# Side-chain changes in a minibinder against a Chitinivorax PPC domain

The target is a PPC domain-containing protein from Chitinivorax sp. B.

Target sequence: PTPTPTPTPTPTPTPTPTPTPNDVLTNGVAVLGLSAPSNVEKRYTIDVPTGARFLAIRTGSGTGDMDLYVKAASAPTKGRNGTSDAKSTGETNSEYVLINSPKPGKYHVLLHAYDQADGVSAIAVVR

Starting minibinder: KKKMTEEEIKKKIAKSFEEYIEENKNITDINAIMRLADKAAEENGGTAADALLLAADYIEYLLQ

Here is the predicted structure of the unmutated complex.
């Protein structure tokens, strides 16, 4: 007699990760399909090694209006009263920041959805 | 009904960028290089990430 096949265990619910505020961008690796409701912030970090010649961060694609803010060592804040070392706050998701001869260390990146944004790509490059 | 693959798009972007670089007599301004990469990507259906990666490779080459 053929044994009854062992049933597949009841699927464990996929844990719903609480979005972490400290997601890390990998040098040269794009994050695709970013979405955020209006006025929601997405925060990332990227480590800049000693001797880097530049740090460039670019966003684009998708719909909506997502603004880009960058600050060394501590988190930037959005808006005209906010603090950042560099920012790009155009009317679309197409934003670009370049920092020449960056100090080494952890850089904080804020993507702020001024309007709901969908399908946004972001990439940071340290060379 | 022809569709370009992601790889075909990236190859066309790189080709366009190389042509723009050749036309601009050893361009070294990082912002200008980025603008040419943006143009190449936009014209060929690429993304901002495609443009930045291509520009970064060229900038790194110049800094060697």
């Amino acid at each position: 007699p053929t044994p009854t096949p062992t049933p597949t265990p009841t699927p464990t619910p996929t844990p719903t990760p609480t979005p972490t505020p400290n997601d890390v961008l990998t040098n040269g690796v794009a994050v695709l399909g970013l979405s955020a409701p209006s006025n929601v912030e997405k925060r990332y970090t990227i480590d800049v090694p000693t001797g880097a010649r530049f740090l460039a961060i670019r966003t684009g694609s998708g719909t909506g209006d997502m603004d880009l803010y960058v600050k060394a060592a501590s988190a930037p804040t959005k808006g005209r009263n906010g603090t950042s070392d560099a920012k790009s706050t155009g009317e679309t998701n197409s934003e670009y920041v370049l920092i020449n001869s960056p100090k080494p260390g952890k850089y904080h990146v804020l993507l702020h959805a001024y309007d709901q944004a969908d399908g946004v790509s972001a990439i940071a490059v340290v060379r | 009904k022809k569709k370009m693959t992601e790889e075909e798009i990236k190859k066309k972007i790189a080709k366009s960028f190389e042509e723009y670089i050749e036309e601009n007599k050893n361009i070294t301004d990082i912002n200008a290089i980025m603008r040419l990469a943006d143009k190449a990507a936009e014209e060929n259906g690429g993304t901002a990430a495609d443009a930045l990666l291509l520009a970064a490779d060229y900038i790194e080459y110049l800094l060697q």

All structures and binding outcomes described here come from prediction, and none has been measured.

## D38K/D57H

With D38K/D57H, predicted affinity falls relative to the starting design, the initial reference. The changes replace aspartates in binder helices 2 and 3, making the net charge more positive. Neither design has a reliable modelled placement on the target, so contacts cannot explain the decline.

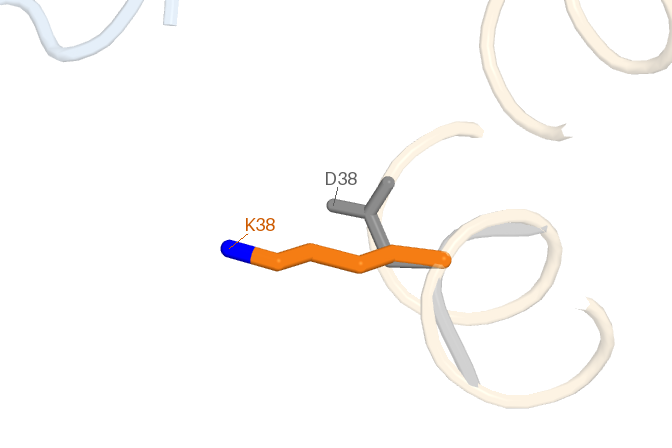
D38K, with the old binder overlaid on the new pose, has no target residue near enough to draw; close-ups show old side chains in gray, new ones in orange and target residues in blue. Here and below, any dashes link polar atoms that lie close in one sampled model; the text follows the consensus of the predictions, so the two can differ.

## A49L/D57M

Predicted affinity also falls for A49L/D57M. Both changes add hydrophobic bulk to binder helix 3, but the binding position stays uncertain, leaving no dependable contacts to compare.

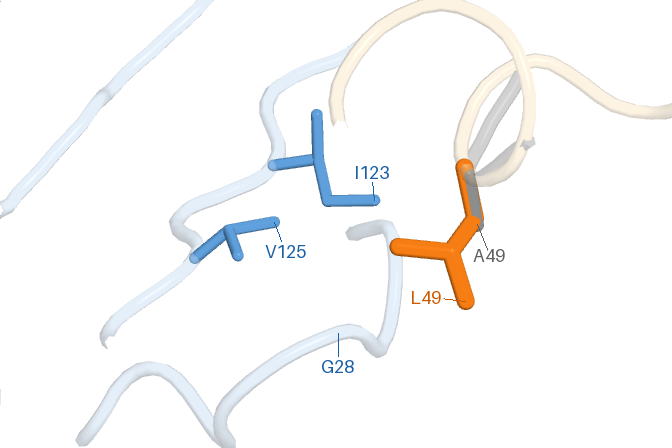
A49L near target Gly28, Ile123 and Val125, with the old binder overlaid on the new pose.

## A56E/L63E

The variant A56E/L63E lowers predicted affinity. Two nonpolar residues of binder helix 3 become glutamates, which are costly to bury, although without a settled pose that explanation is conjecture.

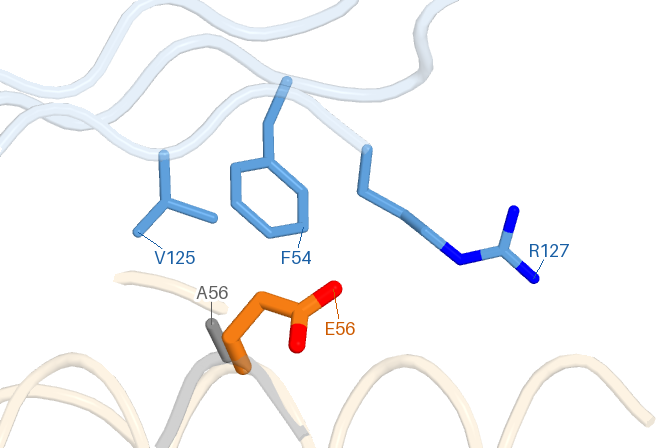
A56E beside target Phe54, Val125 and Arg127.

## I30G/D57S

For I30G/D57S, predicted affinity is essentially unchanged. Binder helix 2 loses a branched side chain and helix 3 a charge. The docking remains unresolved, and the starting design stays the reference.

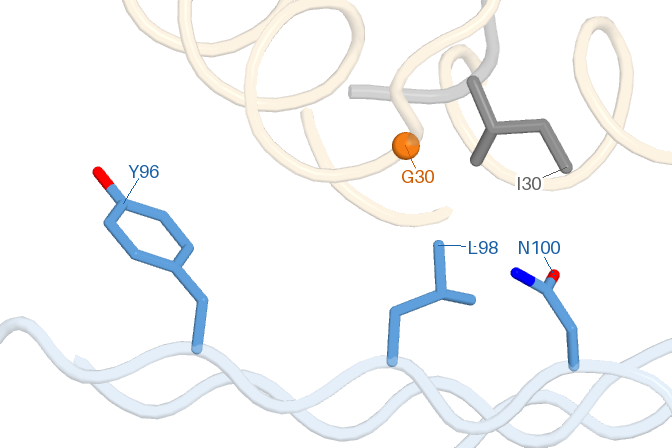
I30G beside target Tyr96, Leu98 and Asn100.

## L53F/E60F

Under L53F/E60F, predicted affinity falls. Aromatic rings replace a leucine and a glutamate in binder helix 3, yet no trustworthy binding mode emerges to show why.

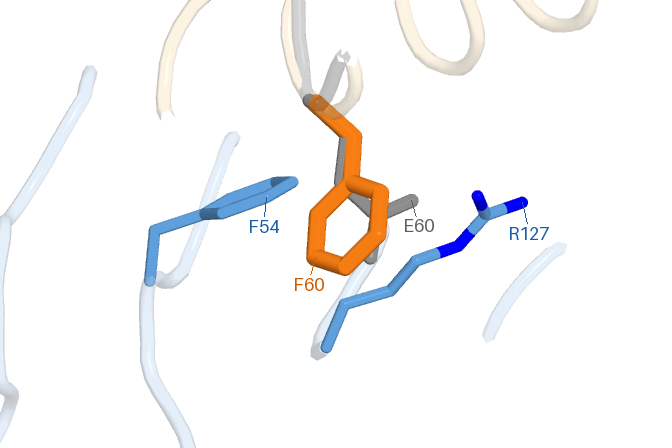
E60F near target Phe54 and Arg127, with the old binder overlaid on the new pose.

## A48V/A56H

Combining A48V and A56H brings a fall in predicted affinity. Two alanines of binder helix 3 give way to larger residues, one of them a β-branched valine, which helices accommodate less readily. Again the model cannot place the binder with confidence.

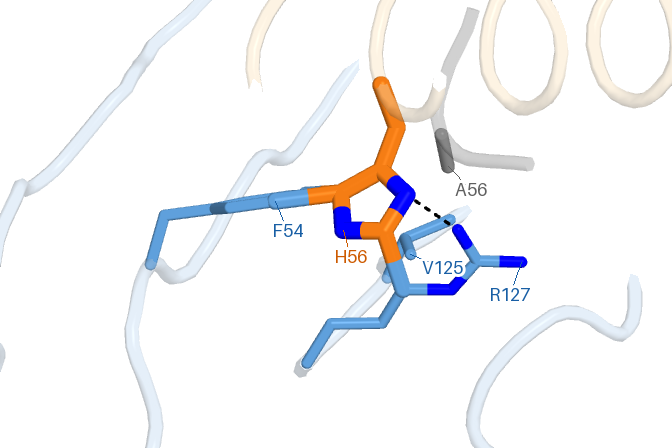
A56H beside target Phe54, Val125 and Arg127.

## D38N/A56K

Predicted affinity falls with D38N/A56K. The variant neutralizes an acid in binder helix 2 and adds a positive charge to helix 3, with the interface still undefined. Every variant replacing binder Ala56 so far has lost ground, though each carries a second change.

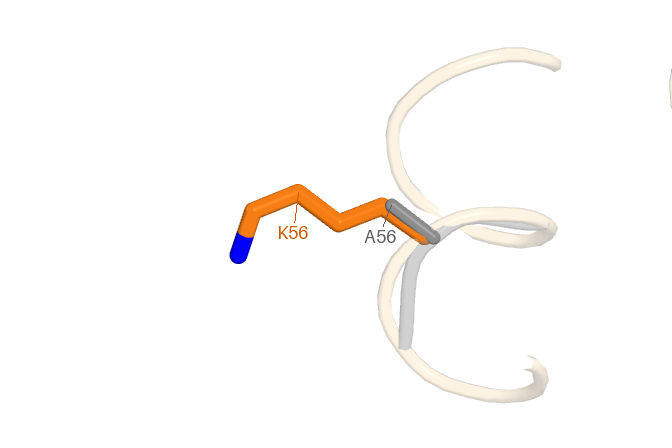
A56K, with the old binder overlaid on the new pose and no target residue close enough to draw.

## I30F/A48P

With I30F/A48P, predicted affinity rises sharply, and the binder acquires a defined pose where it had none. Phe30, in binder helix 2, lies against target Tyr96, Val97 and Leu98. Pro48, early in binder helix 3, rests on target Arg58 and Gly60.

A phenyl ring offers a broad face to an aromatic and aliphatic patch. Proline is well tolerated near the start of a helix, and its compact ring can approach the backbone exposed at a glycine. Either or both may anchor the pose. This variant becomes the reference.

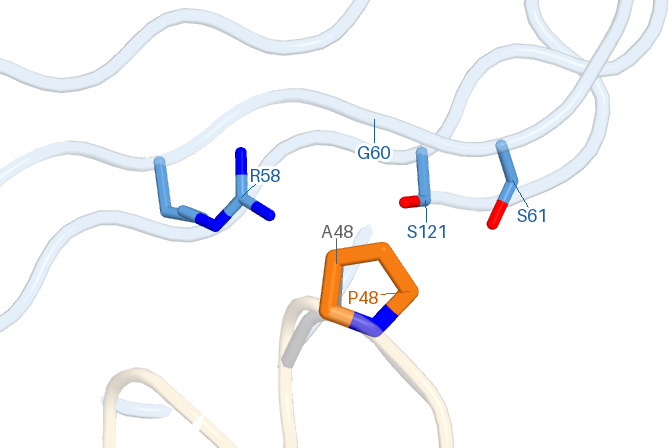
A48P near target Arg58, Gly60, Ser61 and Ser121, with the old binder overlaid on the new pose.

## K3L/F30I

The pair K3L/F30I causes a steep fall in predicted affinity. Binder position 3, in the N-terminal loop, makes no lasting contact as either residue. The restored Ile30 keeps target Leu98 but loses Tyr96 and Val97, while binder Met34 parts from target Arg58. Loss of the ring is the likelier cause, which suggests that Pro48 alone cannot sustain the gain.

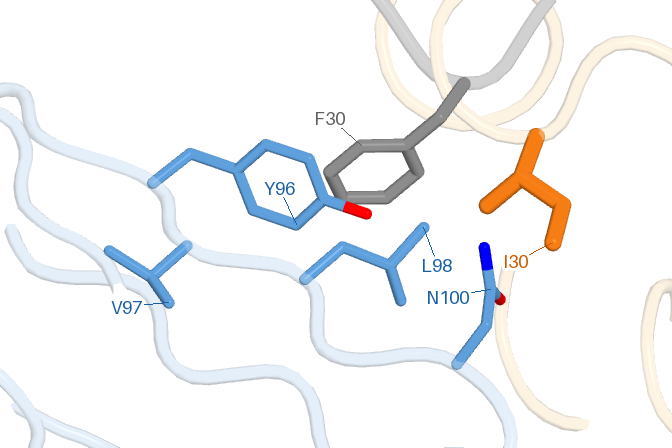
F30I beside target Tyr96, Val97, Leu98 and Asn100.

## K10A/Y61V

Predicted affinity falls for K10A/Y61V. Neither position, in binder helices 1 and 3 respectively, touches the target consistently before or after. Even so, binder Phe30 exchanges target Val97 for Phe54, and binder Met34 loses target Arg58. The smaller side chains may alter how the helices fit together, shifting the interface indirectly.

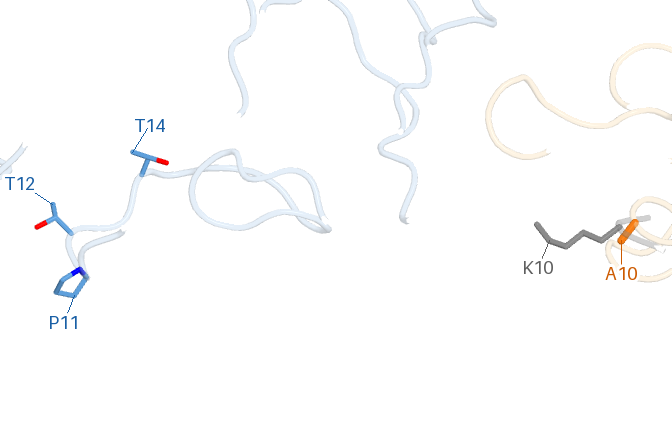
K10A near target Pro11, Thr12 and Thr14.

## E6D/E22K

E6D/E22K leaves predicted affinity about level, and the reference stands. Both positions lie in binder helix 1 and form no persistent target contact in either design, which may explain why even a charge reversal is tolerated.

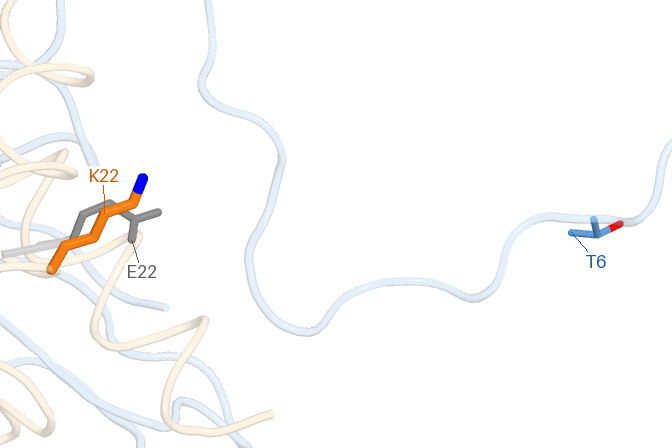
E22K near target Thr6.

## E6Y/A49F

For E6Y/A49F, predicted affinity falls heavily. Position 6 in binder helix 1 remains outside the interface. In helix 3, Ala49 touches target Ile123, and Phe49 additionally reaches target Ala30. However, binder Phe30 loses target Val97, binder Met34 loses target Arg58, and binder Pro48 loses target Gly60.

The ring probably acts as a wedge where a methyl group fits, although Tyr6 cannot be excluded as a cause. A new local contact can come at the expense of the wider interface.

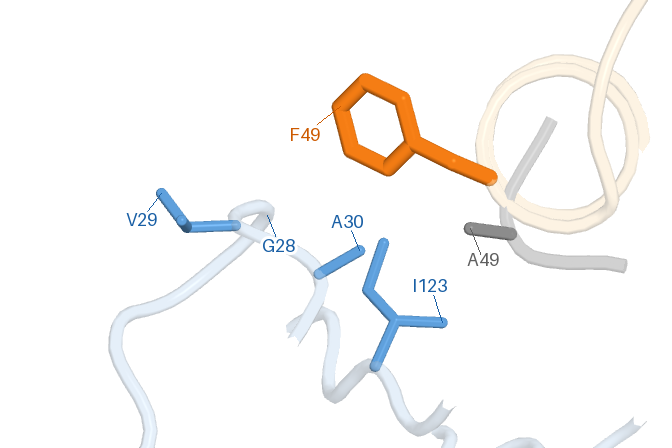
A49F beside target Gly28, Val29, Ala30 and Ile123.

## E18A/F30L

With E18A/F30L, predicted affinity falls. Binder position 18, in helix 1, has no stable contact either way. Leu30, like isoleucine before it, holds target Leu98 but gives up Tyr96 and Val97, and binder Met34 again leaves target Arg58.

Binder Leu52, Leu53 and Ala56 gain contacts with target Tyr96, Gly28 and Arg127 respectively, without making up the deficit. Hydrophobicity alone seems insufficient at binder position 30, where the reach and flat shape of the ring appear to matter.

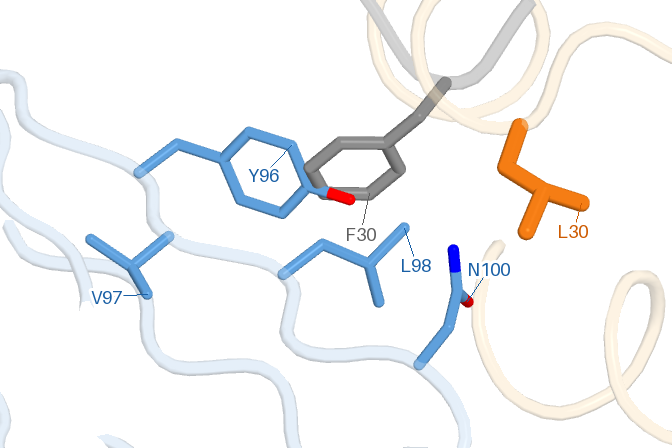
F30L beside target Tyr96, Val97, Leu98 and Asn100.

## E22Q/L63A

The variant E22Q/L63A shows a fall in predicted affinity. Binder position 22 stays clear of the interface. Leu63, at the end of binder helix 3, leans against target Arg53 and Phe54 and forms a backbone hydrogen bond to Arg53, whereas Ala63 only grazes that arginine. Since position 22 tolerated lysine earlier, the shortened side chain at 63 is the more plausible cause.

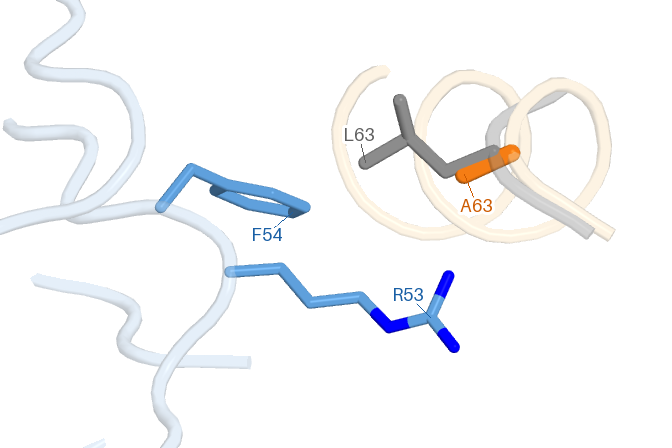
L63A beside target Arg53 and Phe54.

## K10Y/I59L

Predicted affinity rises with K10Y/I59L. Neither lysine nor tyrosine at position 10 of binder helix 1 engages the target steadily. In helix 3, Ile59 contacts target Phe54, while Leu59 spans both Phe54 and Leu98. Leucine branches farther from the backbone and favors helices, so it may fill this hydrophobic site better, though Tyr10 could contribute indirectly.

Binder Phe30 loses target Val97 here too, so that contact seems dispensable. The variant is carried forward as the reference.

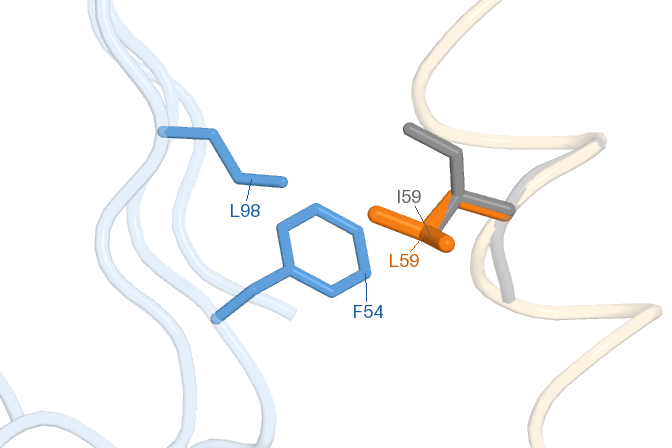
I59L beside target Phe54 and Leu98.

## K2N/E22K

Under K2N/E22K, predicted affinity holds roughly steady, and the reference is retained. Neither binder position, in the N-terminal loop and helix 1 respectively, makes a sustained contact before or after, consistent with the earlier tolerance of Lys22.

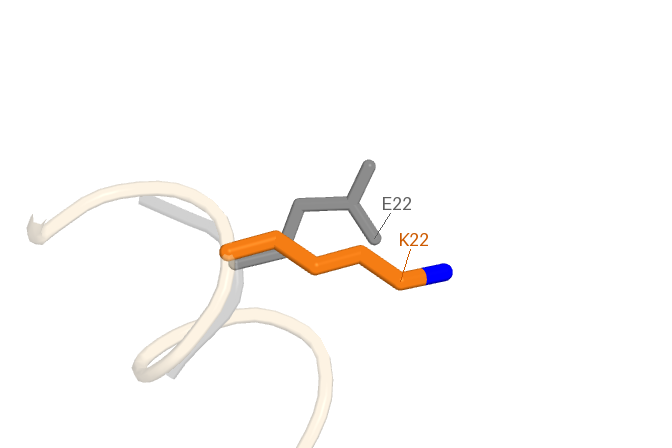
E22K, with no target residue close enough to draw.

## The resulting design

The best design carries K10Y/I30F/A48P/I59L. Its predicted affinity is far above that of the starting design, and its interface is modelled with confidence.

Final sequence: KKKMTEEEIYKKIAKSFEEYIEENKNITDFNAIMRLADKAAEENGGTPADALLLAADYLEYLLQ

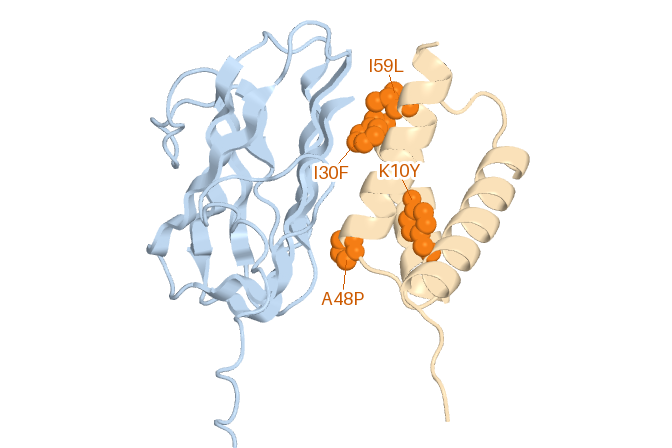
The whole final complex, with the target in pale blue, the binder in pale orange and side chains that differ from the start as orange spheres.

## What the predictions favor

The target presents a β-strand face with hydrophobic patches bordered by arginines, which binder helices 2 and 3 cover. The predictions favor an aromatic ring at binder position 30, against target Tyr96 and Leu98. Binder Asn31 hydrogen-bonds to the same tyrosine, and binder Met34 bridges it and target Arg58. The Met34 contact with Arg58 disappears in several variants of lower predicted affinity.

Along binder helix 3, the favored pattern is proline at 48 against target Arg58 and Gly60, with small residues at 49, over target Ile123, and at 56, over target Phe54 and Val125. Binder Leu52 covers target Ala56, Ile57, Arg58, Ile123 and Val125, while binder Leu53 also meets Ile123. Leucines at binder positions 59 and 63 converge on target Phe54, the former also reaching Leu98.

Acidic side chains complement the border. Binder Asp38 forms a salt bridge with target Arg58, binder Asp57 with target Arg127, and binder Glu60 with target Arg53 and Arg127. These acids, like binder Leu53 and Ala56, were changed only before a pose emerged, so their support is mainly structural.

With the caution that all changes came in pairs, the predictions argue against aliphatic replacements for binder Phe30, bulk at 49, truncation of Leu63, and shrinking positions 10 and 61 together. They leave the most freedom at binder positions such as 2 and 22, outside the interface.